# Fitting a nanobody to the helices of an ANTAR domain

A helical surface that mixes nonpolar and charged side chains poses a double problem: a binder has to cover the hydrocarbon without stranding charges away from water. The target here is an ANTAR domain-containing protein from Aneurinibacillus danicus, possibly just one domain of it, and the binder is a 125-residue nanobody. Every structure and binding outcome described here is computed, and none is measured.

Target sequence: MDMTKEIHQLKIRLKERKVIDKAKEILAELKNISLAEAYQMLRLKAMSDRQSIETVSRSIVTAYDLIQIEKGKSKNHS

Starting nanobody: QVQLQESGGGLVQAGGSLRLSCAASGRTSSLWGMGWFRQAPGKEREFVAAIHWLLDRTKYVDSVKGRFTISRDNSKNTVYLEMNSLKPEDTAVYYCGASKAPNAVKLSVSNIDYWGQGTQVTVSS

Here is the predicted structure of the unmutated complex.
Amino acid sequence: MDMTKEIHQLKIRLKERKVIDKAKEILAELKNISLAEAYQMLRLKAMSDRQSIETVSRSIVTAYDLIQIEKGKSKNHS
Amino acid sequence: QVQLQESGGGLVQAGGSLRLSCAASGRTSSLWGMGWFRQAPGKEREFVAAIHWLLDRTKYVDSVKGRFTISRDNSKNTVYLEMNSLKPEDTAVYYCGASKAPNAVKLSVSNIDYWGQGTQVTVSS
């Protein structure tokens, strides 16, 4: 019943939701699906992998960010 | 389980082109990545190219960069390897591999969970 500990847990949950939201946006754009469908993909993937949705989302965001860096380097010649 | 079926290998002259296909079936939702590996006689199986199953991010071994392109058909569970400017040193059995590992952008032989049976590519001089 520590109020400081409860606030810390809420901040952790907010950060987790931010990364999940970004992963949903990435999947929705790349696969041309709704955000709700993208969230279901993350949920099913997390269940299949026995991992948290946050862990799956973080892996997707990390991979996407690396792709964006690569595309920025080569876009001028297409 | 996941089953992988390669096709498209054959005999080609140096400088020629081939396109390999790998069809995945079964529980493909468990995959994080797919890729191509190759094994020449008397050598260990080595990484060639990989594609991230969800984001289509690609990686290549340096010796094939600019000559090989890995791609995926979004409507099918099929991955392709387009091989151009082929050299005799590209001669090998090419294997399709699939991984359940979450960081599949770094595919290696050790993190492949499913293998195809392989398809022979022979590049004559």

Numbering is sequential along each chain and follows no antibody scheme. Each step makes replacements in the parent sequence, the best design so far, and is judged against it.

## Step 1: S30->N and W32->L

Both binder residues lie in CDR1. The starting nanobody has no reliable pose, so neither has known contacts. Predicted binding is reduced, and the pair is dropped. The variant cannot be placed reliably either, leaving no structural explanation.

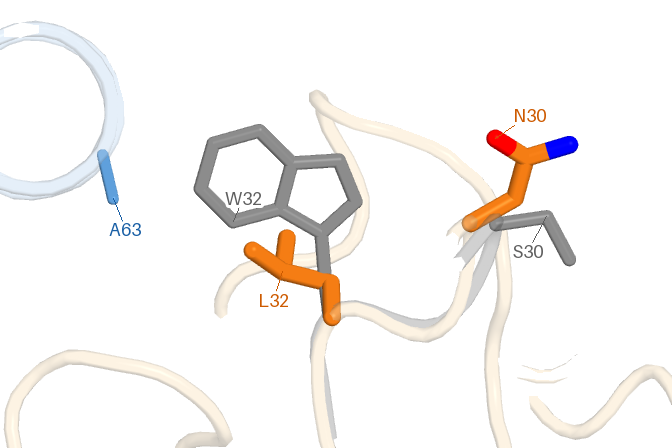
S30->N and W32->L near target A63, with old side chains in gray, new ones in orange and target residues in blue. Each close-up shows one of several predicted models, with close polar atoms joined by dashes; the description keeps to bonds found in a majority of the models.

## Step 2: S29->A and L31->N

These CDR1 replacements remove a hydroxyl and make a leucine polar, again at positions without assigned partners. The predicted effect is negative. The pose remains uncertain, neither replacement can be singled out, and the parent sequence stays.

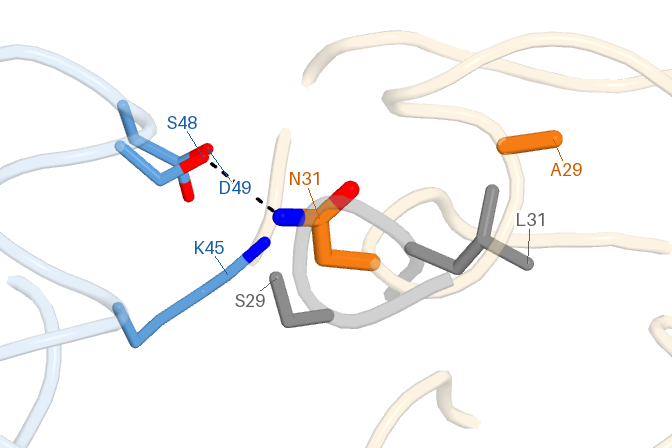
S29->A and L31->N with target K45, S48 and D49.

## Step 3: R57->L

Binder R57, in CDR2, is long and positively charged, with no established contacts. Leucine brings a large predicted gain and enters the parent sequence. A defined pose emerges, in which L57 rests against target L30 and I67. These nonpolar side chains probably suit leucine better than arginine, whose charge is costly to bury.

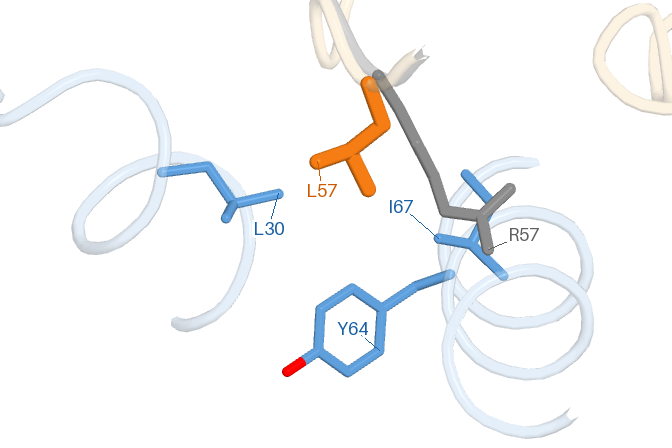
R57->L with target L30, Y64 and I67.

## Step 4: S30->W

Binder S30 only grazes target K45, S48 and D49. The tryptophan variant is predicted to bind more weakly and is set aside. Its ring skims the same polar residues, apparently adding bulk without useful packing.

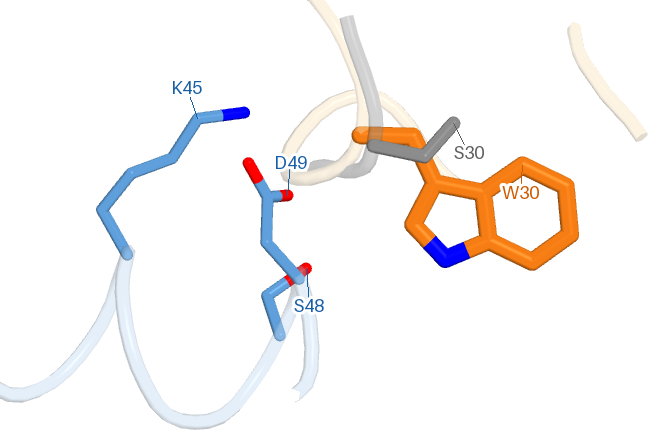
S30->W with target K45, S48 and D49.

## Step 5: S29->P

Binder S29 hydrogen-bonds to target S48 and makes a backbone hydrogen bond with target K45. Proline gives a predicted loss, so serine stays. The variant has no dependable pose. Proline lacks both the hydroxyl and the backbone NH, and it restricts the loop, any of which could disturb this polar attachment.

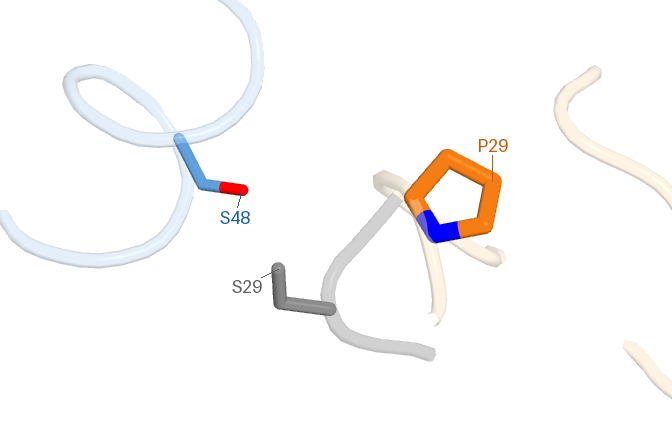
S29->P with target S48.

## Step 6: W53->L

Binder W53, in CDR2, makes no consistent contact with the target. Predicted binding is essentially unchanged, and the parent sequence keeps tryptophan. Leucine also finds no lasting partner, although binder L55 loses its contact with target L27. Position 53 seems to contribute little directly.

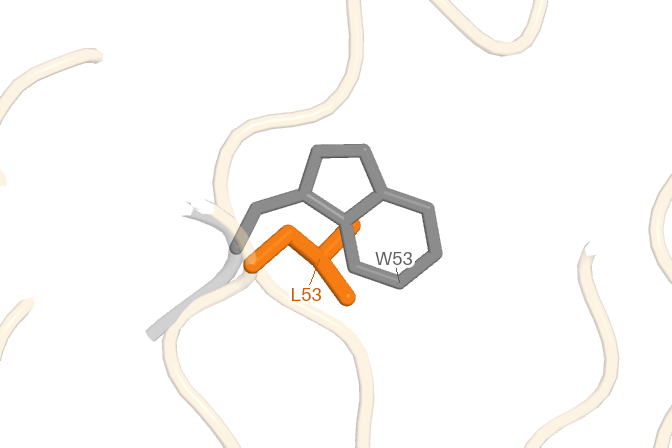
W53->L, with no target residue close enough to draw.

## Step 7: L54->Y and V105->L

Binder L54 lies against target K45 and I60 and makes a backbone hydrogen bond with K31. Binder V105, in CDR3, touches target A63 and I67. Together the replacements cause a large predicted loss and are discarded. The pose becomes uncertain. Both side chains grow, so crowding is plausible, but this step cannot say where.

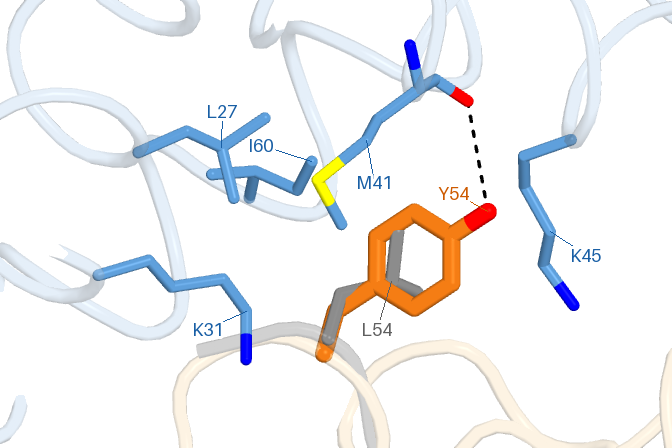
L54->Y with target L27, K31, M41, K45 and I60.

## Step 8: L55->R

Binder L55, in CDR2, nestles among target L27, L30, I60 and Y64. With arginine, the nanobody is expected to be a much weaker binder, and leucine stays. No convincing pose survives, probably because this hydrophobic patch offers little to compensate a buried charge.

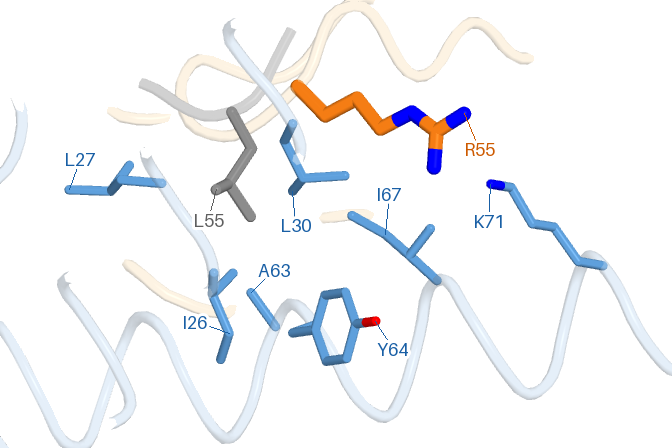
L55->R with target I26, L27, L30, A63, Y64 and I67.

## Step 9: L55->N and V105->T

Binder L55 covers that same patch, and V105 touches target A63 and I67. Predicted binding is sharply reduced, and the pair is rejected. The complex is again poorly defined. Both replacements roughly preserve size while adding polarity, which suggests that shape alone is insufficient at one or both positions.

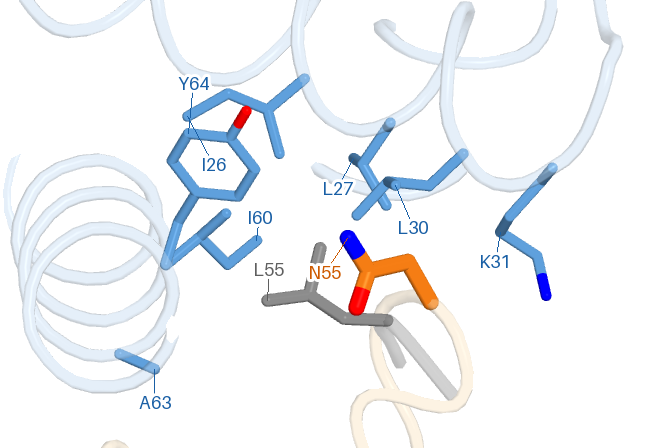
L55->N with target I26, L27, L30, I60, A63 and Y64.

## Step 10: L55->M

Methionine replaces the branched leucine that contacts target L27, L30, I60 and Y64. The predicted effect is positive, and M55 joins the parent sequence. It retains L30, I60 and Y64, gives up L27, and reaches I26 and A63. A flexible, unbranched side chain may follow this surface more closely while keeping it nonpolar.

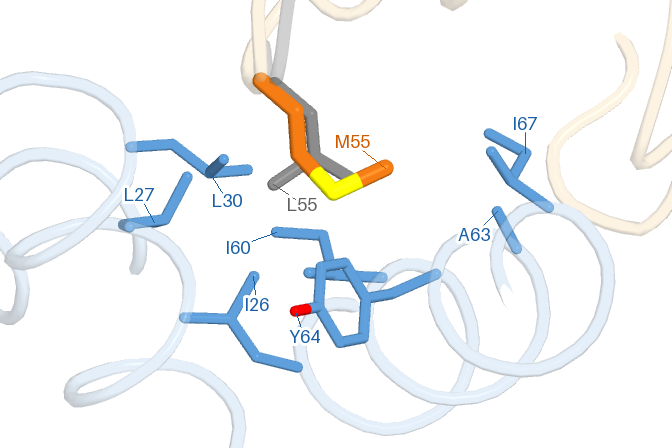
L55->M with target I26, L27, L30, I60, A63 and Y64.

## Step 11: P102->N and V105->L

In CDR3, binder P102 only brushes target S59, while V105 now sits against target A63 and L66. Predicted binding is improved, and both replacements are carried forward.

N102 hydrogen-bonds to the side chain and backbone of target S59, which proline's ring cannot do. L105 meets target I67, and binder A104 gains contacts with A63 and L66. The loop appears to reseat along the helix, though the credit cannot be divided between the replacements.

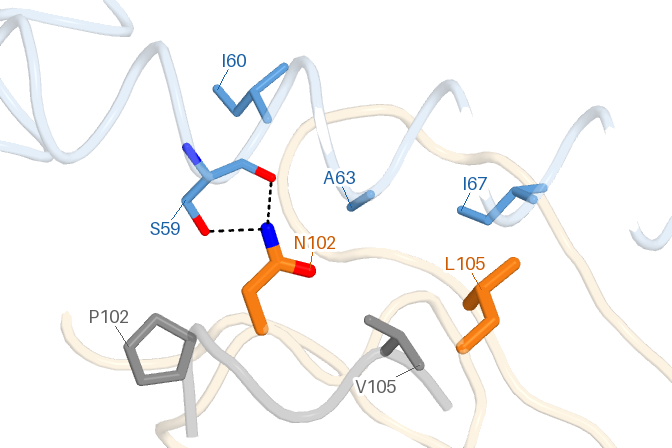
P102->N and V105->L with target S59, I60, A63 and I67.

## Step 12: M55->L

This replacement restores leucine where binder M55 now contacts target L30, I60, A63 and Y64. The variant is predicted to bind much more weakly, so methionine stays.

L55 touches L27, L30 and I60 but misses A63 and Y64. Elsewhere, binder S30 loses its backbone hydrogen bond with target K45, W32 leaves target I60, and L54 leaves target M41. Binder L54 regains its backbone bond with K31 and N102 packs against S59, evidently without compensating. Residue 55 seems to influence how all three loops sit.

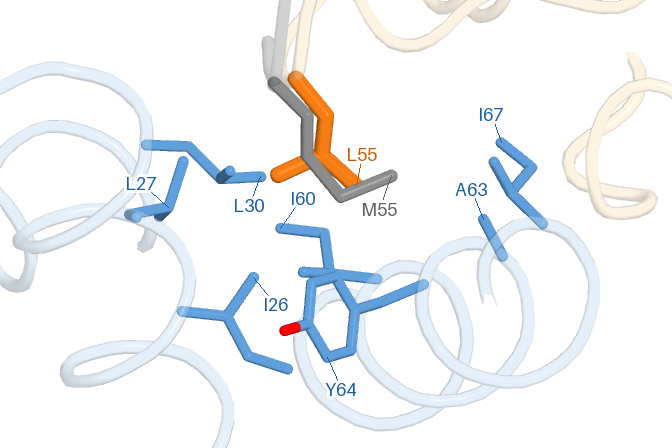
M55->L with target L27, L30, I60, A63 and Y64.

## Step 13: L105->A

Binder L105 leans on target I67. Shortening it produces a predicted loss, and leucine is retained. A105 touches target A63 instead, while binder A104 loses that contact. Binder N102 also loses its bond to the target S59 backbone, and L54 leaves target M41. The longer side chain probably helps hold CDR3 in register.

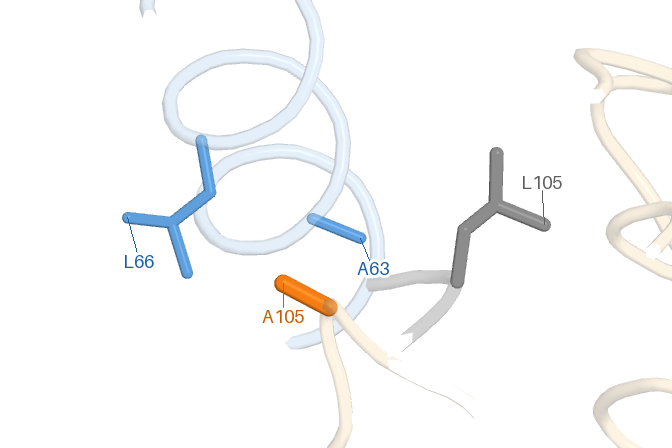
L105->A with target A63 and L66.

## Step 14: L54->Y

Binder L54 now packs against target M41 and K45. With tyrosine as the only replacement, predicted binding is greatly reduced, and the parent sequence stands. The variant lacks a trustworthy pose. A broad, rigid ring may fit poorly where leucine sits. This could also account for step 7, especially as V105->L has since been accepted in another pairing.

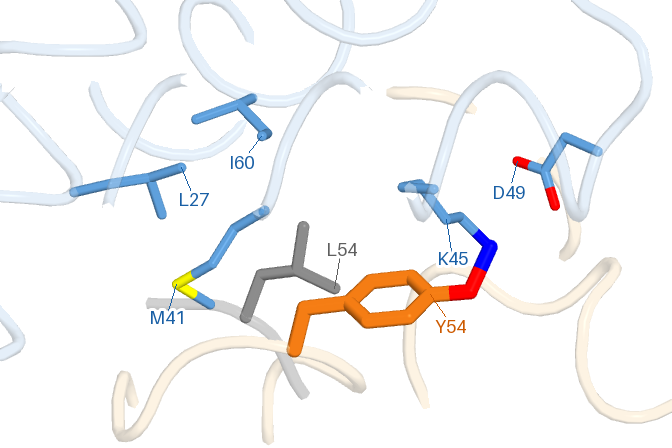
L54->Y with target L27, M41, K45, D49 and I60.

## Step 15: L54->Y and M55->L

Binder L54 contacts target M41 and K45, and M55 contacts L30, I60, A63 and Y64. The combination is expected to be a far weaker binder and is not kept. Y54 touches only K45, L55 misses I60, and binder L57 loses target Y64. Each replacement is unfavorable alone, and the smaller residue at 55 does not appear to make useful room for tyrosine.

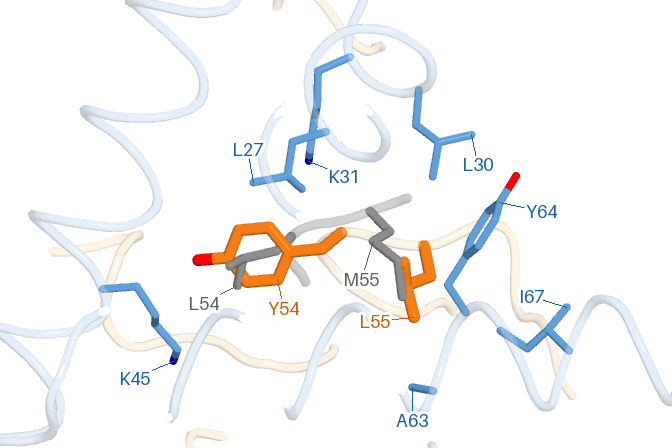
L54->Y and M55->L with target L30, K45, A63 and Y64.

## Step 16: S30->W

In this parent sequence, binder S30 makes a backbone hydrogen bond with target K45. The predicted effect of tryptophan is strongly negative, and serine stays. The pose is no longer well defined. Bulk here may keep the CDR1 backbone from approaching the helix, which could explain why the penalty exceeds that in step 4, where the contact is looser.

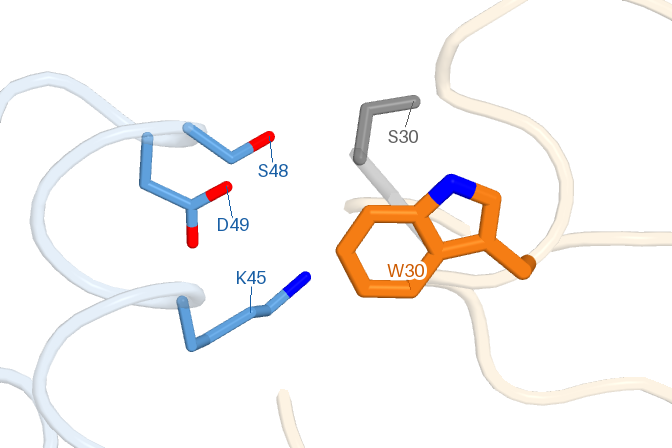
S30->W with target K45, S48 and D49.

## The resulting design

The best design is the one from step 11, carrying R57->L, L55->M, P102->N and V105->L. It is predicted to bind much more tightly than the starting nanobody, with moderate confidence in the modelled interface.

Final nanobody: QVQLQESGGGLVQAGGSLRLSCAASGRTSSLWGMGWFRQAPGKEREFVAAIHWLMDLTKYVDSVKGRFTISRDNSKNTVYLEMNSLKPEDTAVYYCGASKANNALKLSVSNIDYWGQGTQVTVSS

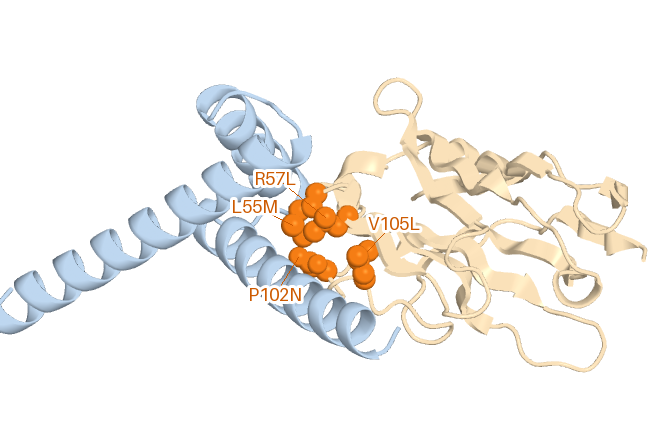
The whole final complex, with the target in pale blue, the binder in pale orange and side chains that differ from the start as orange spheres.

## What this target wants from a binder

The predictions favor a nonpolar center over target L30, I60, A63, Y64 and I67, covered by flexible methionine at binder position 55 and leucine at 57. Leucine at 54 suits target M41 and the hydrocarbon part of K45. In CDR3, A104 and L105 extend the packing to target L66 and along I67, with asparagine at 102 hydrogen-bonding to S59.

At the polar edge, the predictions favor keeping small serines at binder positions 29 and 30. Binder residues 29 to 31 make backbone hydrogen bonds with target K45, and S29 also bonds to S48. Binder W32 packs against target K45, V56, S59 and I60 and hydrogen-bonds to D49. Modelled salt bridges join binder D56 to target K31 and binder K106 to target E70. W32 is never replaced alone, and neither bridge is tested.

The predictions disfavor arginine at binder positions 55 and 57, leucine in place of M55, tyrosine at 54, tryptophan at 30, proline at 29 and alanine at 105. Introducing polar residues at 55 and 105 together is also unfavorable.